Designing a minibinder against a DinB family protein

A phenylalanine stands out at this site on a DinB family protein from Paenibacillaceae, lying on a helix among alanines and charged residues. The binder is a helical miniprotein of 94 residues that faces it with helices 1 and 3. Every structure and outcome here is a computational prediction, and nothing about binding has been measured.

Target sequence: MEKKNFQPQAINSEILLRHWLGAIKYRFMTAISETERNFAAFDAGYGVRTPIEIVCHISQLLQNCYSTISGSPHVRLESKGWYEEAARLFDKIEQLDQVILQCLPDQSVIETLVQGPLTDVTSHLGQLTMLRRLAGTPVSHINYSQAMI

Starting binder: QYFFFANYDANKALKKIFKEVSDVLEDMKKNKNSKEDLKKLKKLYKQAKKLKDELLKKESNPLQKKEIKMMFHVIDGMVEDELEDVEDDDDDDD

Predicted starting complex, target first:
């Protein structure tokens, strides 16, 4: 028997997307917390991207989302050092958050971004935390549902 | 909602220092012998460290503490790498 605790309401896509970006930011901060420079090039073998390659790839996915929403041309990001890549990823999250505030796209565009690049970002963040464990520097246990974002 | 308000000034100040560090490092790539840039870089580092310590004392939110530490960690890593390179070059100067 279904409880009537939940009533379907119009979901504010802007608020939901911005909360998701906050969760991405939190997970990224966790995944790279207390890392040293040598983690950036950690080679897990088997064709797995290194942590710095993953971070750059995430930044590229976020940039692609920005370009899609803003209508700006595609930009291919150049590789940087570990700390510069981390700073860039934070900047790309902020940039995307601001363009969502300025011009939230139509639902079909939002669905594409959620289905593709934003989900890819989340998956790659999980890969980073797995690489922390494989490199012998595991992240501390975190209850993400209890995080204050 | 609280997190957006509680850290915006703090994070802005660290982001400003990060940008100033980035600008100095870019100038140092163009002008390898700039002792003024090294002095400015050291001053910015001290400011960032002091600001990080002050912000951590005031912040009770674990997520916001992580962001403060991470912002400083990035600045620290950028500055430390350049200082090592500059010291090597100083050894080569006559």
């Amino acid at each position: 028997m279904e409880k009537k605790n939940f009533q379907p309401q119009a979901i504010n896509s802007e608020i939901l997307l911005r909360h998701w970006l906050g969760a991405i930011k939190y997970r990224f901060m966790t995944a790279i917390s207390e890392t040293e420079r040598n983690f950036a090039a950690f080679d897990a073998g088997y064709g797995v991207r290194t942590p710095i390659e993953i971070v750059c790839h995430i930044s590229q996915l976020l940039q692609n989302c920005y370009s899609t929403i803003s209508g700006s041309p595609h930009v291919r990001l150049e590789s940087k050092g570990w700390y510069e890549e981390a700073a860039r990823l934070f900047d790309k999250i902020e940039q995307l958050d601001q363009v969502i505030l300025q011009c939230l796209p139509d639902q079909s565009v939002i669905e594409t971004l959620v289905q593709g690049p934003l989900t890819d970002v989340t998956s790659h963040l999980g890969q980073l935390t797995m690489l922390r464990r494989l490199a012998g520097t595991p992240v501390s246990h975190i209850n993400y549902s209890q995080a204050m974002i | 909602q609280y997190f957006f308000f509680a850290n915006y000034d703090a994070n802005k100040a660290l982001k400003k220092i990060f940008k100033e560090v980035s600008d100095v490092l870019e100038d140092m790539k163009k002008n390898k012998n700039s002792k003024e840039d090294l002095k400015k870089l050291k001053k910015l580092y001290k400011q960032a460290k002091k600001l990080k310590d002050e912000l951590l004392k005031k912040e009770s939110n674990p997520l916001q503490k992580k962001e403060i530490k991470m912002m400083f960690h990035v600045i620290d890593g950028m500055v430390e790498d350049e200082l090592e390179d500059v010291e090597d070059d100083d050894d080569d100067d006559d």

At the outset, binder Met70 rests against that phenylalanine, target Phe90, while binder Lys15, Glu67 and Asp81 form salt bridges with target Glu94, Lys25 and Arg37, respectively. All swaps are in the binder, and each variant is built on and compared with the current lead, initially the starting design.

1. Lys66His with Gly77Glu scores below the starting design, which stays the lead. Lys66 only grazed target Met29, Thr30 and Ile142, while the Gly77 backbone hydrogen-bonded to target Arg37. The variant has no reliable pose. Glutamate may crowd that close approach, but either swap could be responsible.

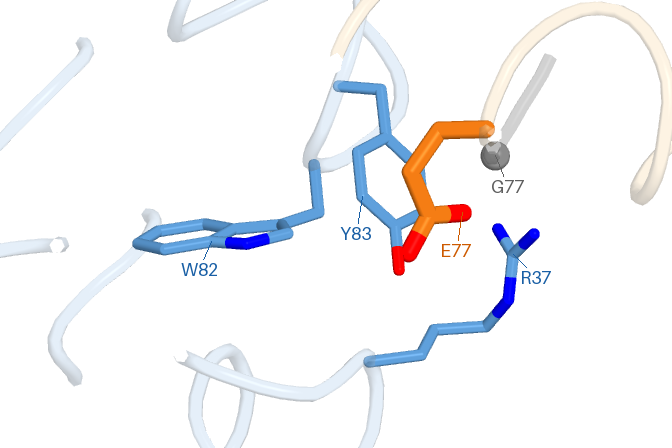
Gly77Glu laid onto the earlier pose near Arg37, Trp82 and Tyr83, with the old side chain gray, the new one orange and target residues blue. The close-ups each come from a single predicted structure, whose polar contacts are dashed; only those that persist from model to model count as bonds in the text.

2. Ser22Tyr with Met70Ile is predicted to bind better and becomes the current lead. Tyr22 reaches target Ala87, where serine had no steady partner. Ile70 keeps target Phe90 and trades Ile32 and Ser33 for Met29. The pose shifts, pairing binder Glu26 and Lys29 with target Lys80 and Glu84 while breaking the bridge to Glu94. Added nonpolar packing and the new charge pairs may both help.

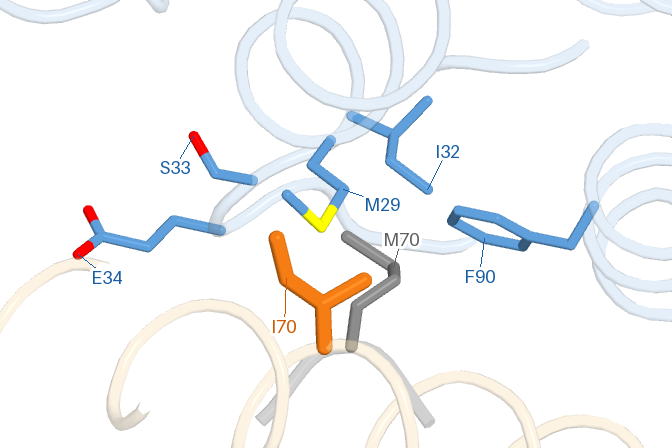
Met70Ile beside target Met29, Ile32, Ser33 and Phe90.

3. Phe3Asn with Phe5Asp ranks worse and is dropped. Position 3 has no steady contact either way. Phe5 lay against target Arg18, His19, Leu21, Gly22 and Asp97, whereas aspartate only pairs with Arg18. The pose moves, restoring the bridge to target Glu94 but losing the one to Glu84. A charge pair seems a poor substitute for the ring's broad packing.

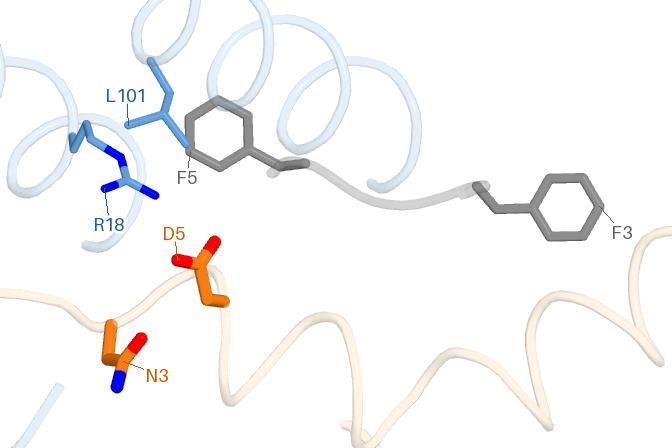
Phe5Asp and Phe3Asn near target Arg18 and Leu101, with the old binder laid onto the new pose.

4. With Lys66Arg and Gly77Asp, predicted binding is far weaker, and the lead stands. Lys66 hydrogen-bonded to target Thr30, and Gly77 brushed target Arg37 and Tyr83. No dependable pose remains. An acid at 77 again accompanies a loss despite the nearby arginine, though again position 66 changes too.

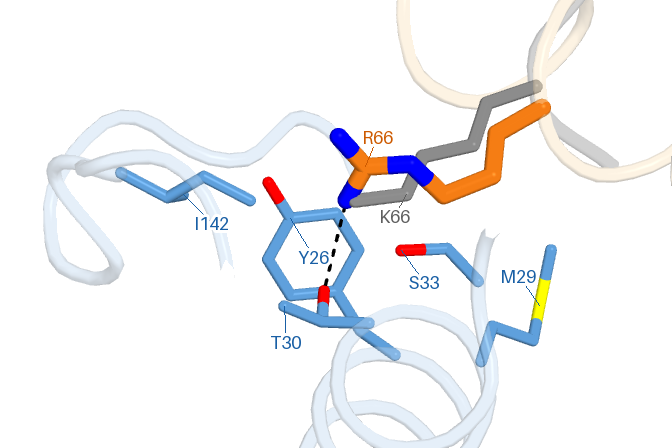
Lys66Arg near target Tyr26, Met29, Thr30 and Ser33.

5. Glu26Ile with Lys29Tyr weakens the modelled interaction, so neither is kept. The old residues formed salt bridges with target Lys80 and Glu84, although each also sat near a like charge. Isoleucine hardly reaches Lys80, tyrosine finds no steady partner, and binder Asp81 loses target Arg37. This charged edge appears to prefer complementary charges.

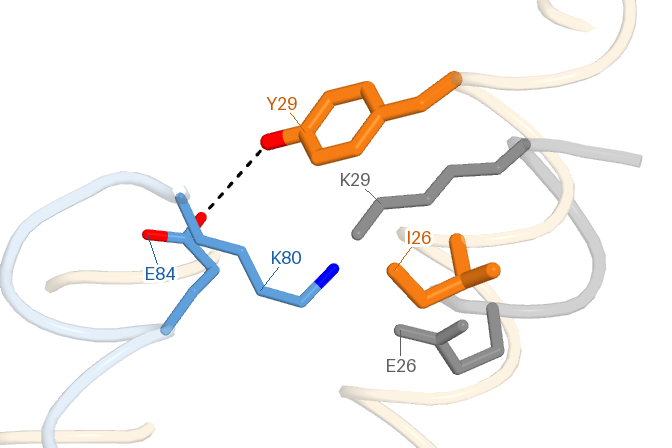
Glu26Ile and Lys29Tyr opposite target Lys80 and Glu84.

6. Phe4Glu with Glu80Ala scores about level with the current lead, which is retained. Phe4 gives up its packing on target Lys25, and binder Glu80 its salt bridge with target Arg37. Neither contact looks essential, perhaps in part because binder Asp81 also serves that arginine.

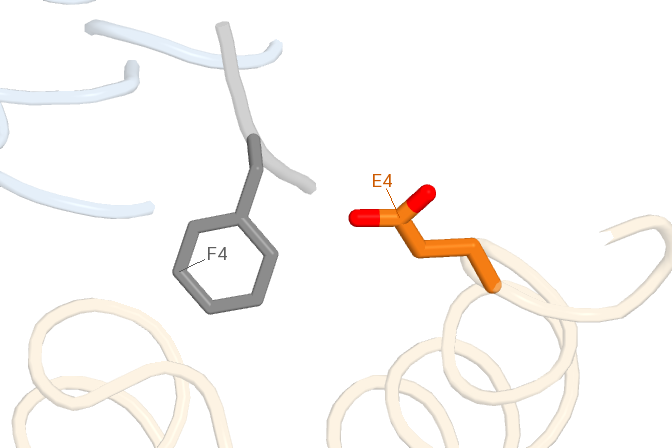
Phe4Glu with the old binder laid onto the new pose and no target residue close enough to draw.

7. Lys66Phe strengthens the modelled interaction and is carried forward. In place of a hydrogen bond to target Thr30, the ring lies across Tyr26, Met29, Thr30 and Ser33. Elsewhere, the bridge to target Glu94 returns and binder His73 gains a hydrogen bond to target Thr35. The gain belongs to this swap alone, and probably comes from covering a largely uncharged patch.

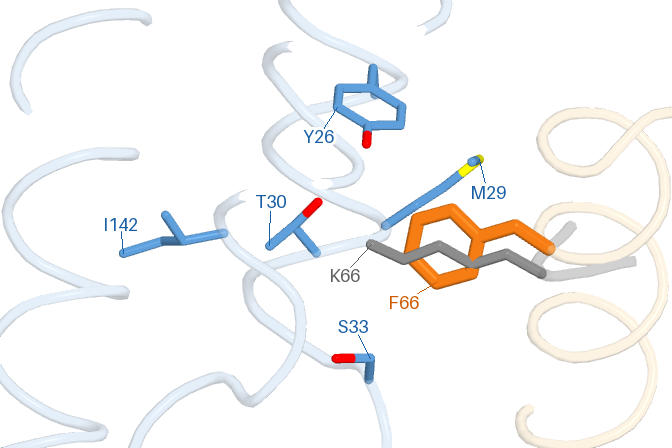
Lys66Phe against target Tyr26, Met29, Thr30 and Ser33.

8. Tyr22Phe with Glu67Asp ranks far worse and is set aside. In the lead, Tyr22 hydrogen-bonds to target Lys80 and leans on Glu84, while Glu67 pairs with target Lys25 and touches Met29. Removing a hydroxyl and shortening an acid leaves no trustworthy pose. Precise reach may matter, but the two effects cannot be separated.

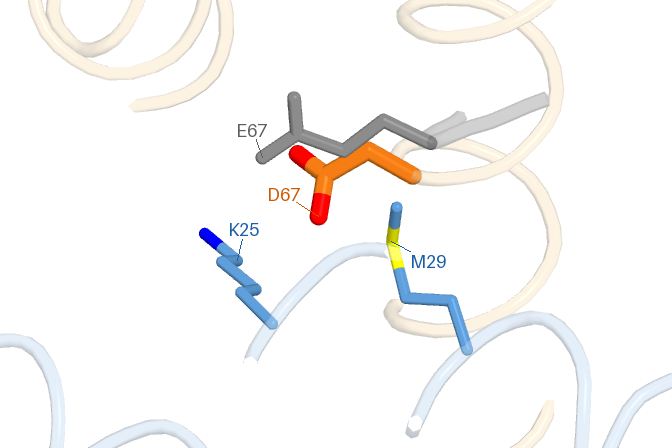
Glu67Asp near target Lys25 and Met29.

9. Ala6Asn with Met78His is predicted to bind much worse, leaving the lead unchanged. Ala6 merely grazed target Arg18, and asparagine has no steady contact. Met78 spanned target Tyr83, Glu84 and Ala87, but histidine only skims Glu84. The pose shifts, and bridges to target Lys80 and Arg37 go. Losing methionine's flexible, nonpolar fit is the likelier cause.

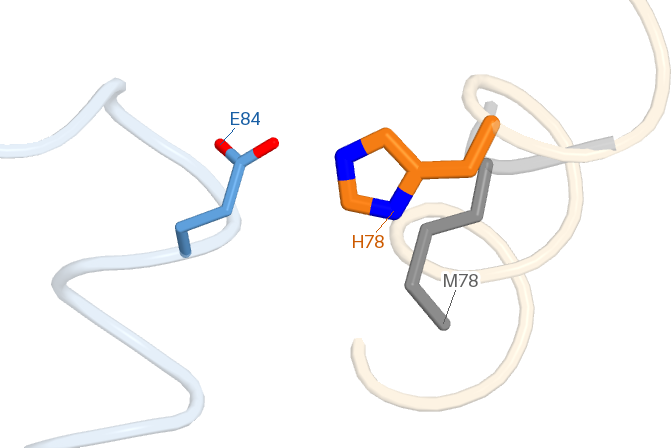
Met78His near target Glu84, with the old binder laid onto the new pose.

10. Phe5Asp with Phe66Lys scores below the current lead and is discarded. Asp5 loses the ring's contacts with target Gly22 and Lys25. Lys66 hydrogen-bonds to target Thr30 and still touches Met29, but leaves Tyr26 and Ser33. New packing by binder Phe3 and Phe4 does not compensate, consistent with the preference for phenylalanine in variant 7.

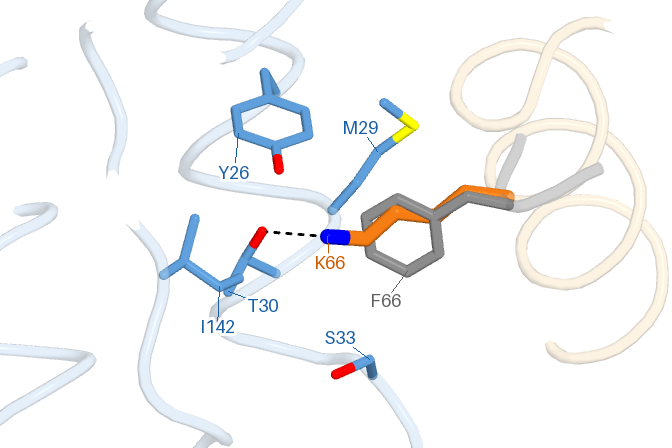
Phe66Lys beside target Tyr26, Met29, Thr30 and Ser33.

11. Val74Trp with Gly77Trp makes predicted binding far weaker, and both are rejected. Val74 fitted against target Tyr83, Ala86 and Ala87, with Gly77 near target Arg37 and Tyr83. The variant finds no convincing pose, plausibly because the bulky rings hold the helices apart.

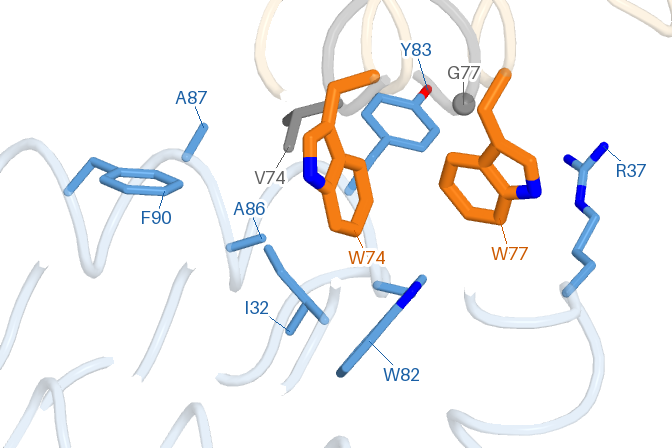
Val74Trp and Gly77Trp near target Arg37, Tyr83, Ala86, Ala87 and Phe90.

12. Phe18Tyr leaves predicted binding essentially unchanged and is not adopted. The ring stays on target Ala87 and adds a hydrogen bond to Asp91, while binder Glu67 and Met78 slip off target Met29 and Ala87. A surface hydrogen bond competes with water, which may limit its value.

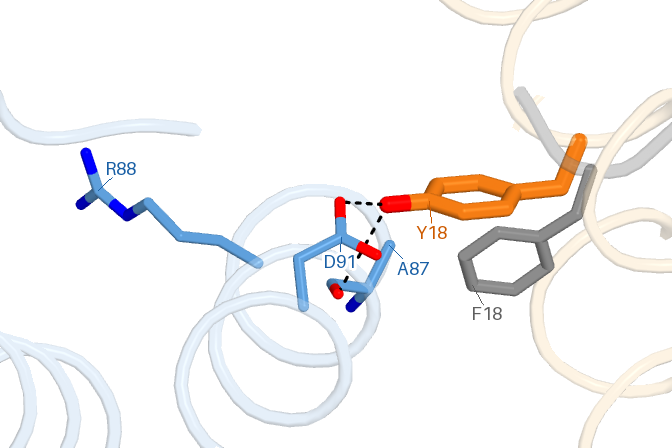
Phe18Tyr beside target Ala87, Arg88 and Asp91.

13. His73Leu scores far below the current lead, which stays. Histidine hydrogen-bonded to target Thr35, including its backbone, and rested on Tyr83. Leucine keeps only Tyr83, and the binder adopts a different pose. The lost bonds or leucine's branched shape could be responsible.

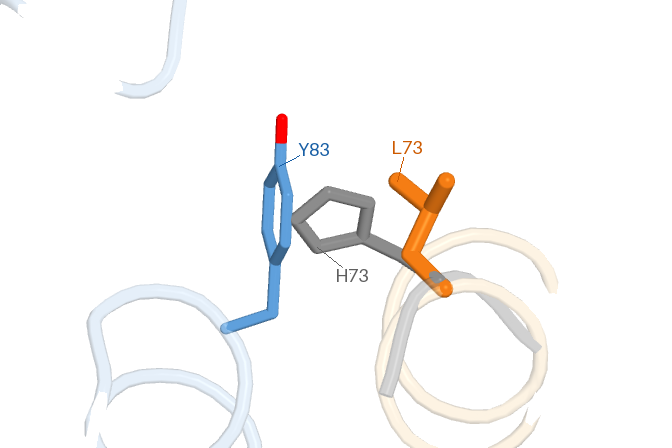
His73Leu near target Tyr83, with the old binder laid onto the new pose.

14. Phe4Tyr with His73Met ranks better, giving a new lead. Tyr4 just reaches target His19, where Phe4 had no steady contact. Met73 gives up target Thr35 and Tyr83 to settle on Ile32. The histidine's hydrogen bonds are therefore dispensable here. An unbranched chain may fit where leucine does not, though Tyr4 could share the credit.

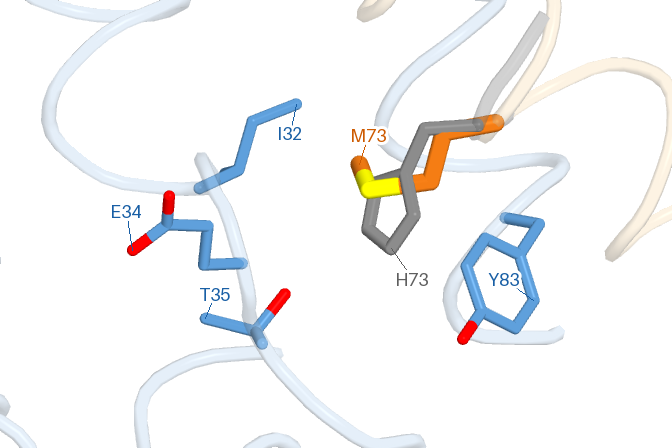
His73Met among target Ile32, Glu34, Thr35 and Tyr83.

15. For Phe3Met with Asp81Phe, the modelled interaction gets weaker, and neither is kept. Position 3 loses only glancing contacts with target His19, Ala147 and Met148. Phe81 lies against target Arg37 but cannot replace the salt bridge, and binder Lys29 parts from target Glu84. The missing charge pairs probably explain the drop.

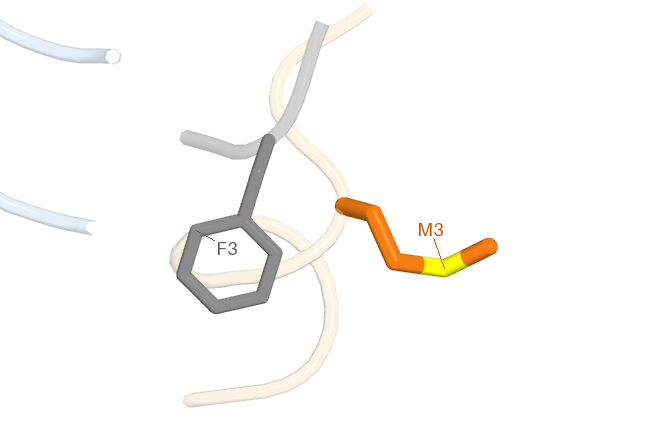
Phe3Met with the old binder laid onto the new pose and no target residue within drawing range.

16. Phe18Met with Leu25Val scores above the current lead and replaces it. Met18 keeps target Ala87 and also reaches Phe90, while Val25 sits against target Glu84, which leucine scarcely touched. Binder Tyr22 leaves target Lys80 and Ala87 as binder Glu26 closes on Lys80. Smaller side chains may let helix 1 seat more snugly, though neither swap is tested alone.

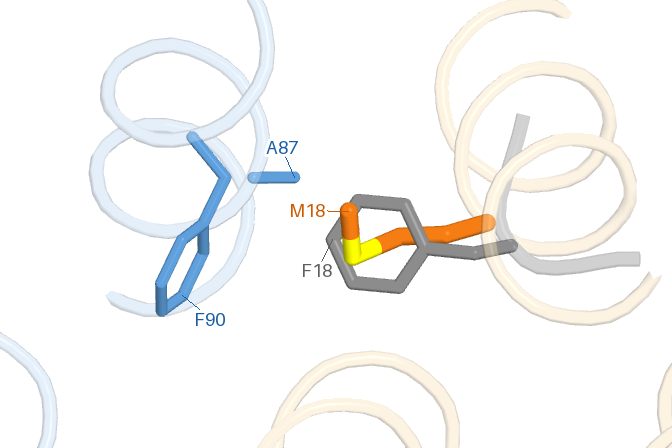
Phe18Met against target Ala87 and Phe90.

17. Tyr22Asn with Glu67Ile is predicted to bind far worse, so the lead holds. Asn22 loses the packing on target Glu84. Ile67 abandons target Lys25 and Met29 and meets Phe90 in a different pose. As in variant 8, at least one of these positions seems important for orienting the binder.

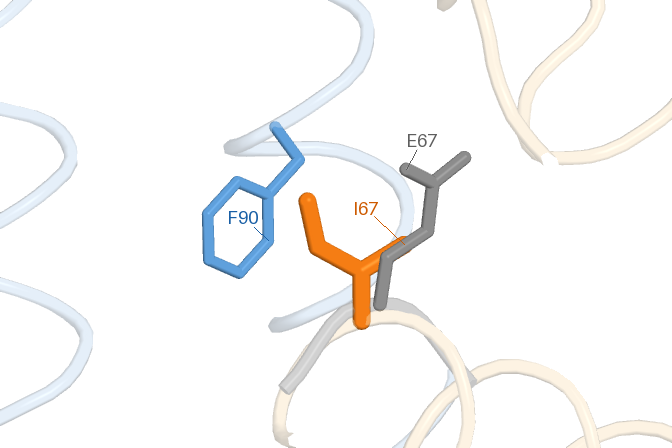
Glu67Ile near target Phe90, with the old binder laid onto the new pose.

The best design is variant 16, which ranks far better than the start and has a confidently predicted interface. It carries Phe4Tyr, Phe18Met, Ser22Tyr, Leu25Val, Lys66Phe, Met70Ile and His73Met.

Final binder: QYFYFANYDANKALKKIMKEVYDVVEDMKKNKNSKEDLKKLKKLYKQAKKLKDELLKKESNPLQKFEIKIMFMVIDGMVEDELEDVEDDDDDDD

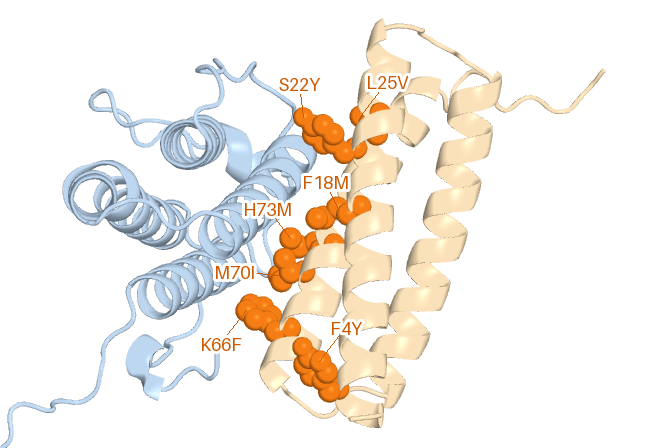
The final complex, with the target pale blue, the binder pale orange and side chains that differ from the start as orange spheres.

For this target, the predictions favor a nonpolar center ringed by complementary charges. The clearest preference is for phenylalanine at binder position 66, over target Tyr26, Met29, Thr30 and Ser33. Beside it, medium-sized nonpolar side chains (binder Met18, Ile70, Met71 and Met73) cover target Phe90 and Ile32, while binder Val74 and Met78 fit the stretch from target Tyr83 to Ala87. Binder Tyr22 and Val25 rest on target Glu84.

At the rim, the predictions favor acids at binder positions 26, 67 and 81, facing target Lys80, Lys25 and Arg37, and a lysine at 29 facing target Glu84. They argue against leucine at 73 and, less firmly because the swaps came in pairs, against replacing Gly77, adding bulk at 74, placing histidine at 78 or aspartate at 5, and changing Tyr22 and Glu67 together.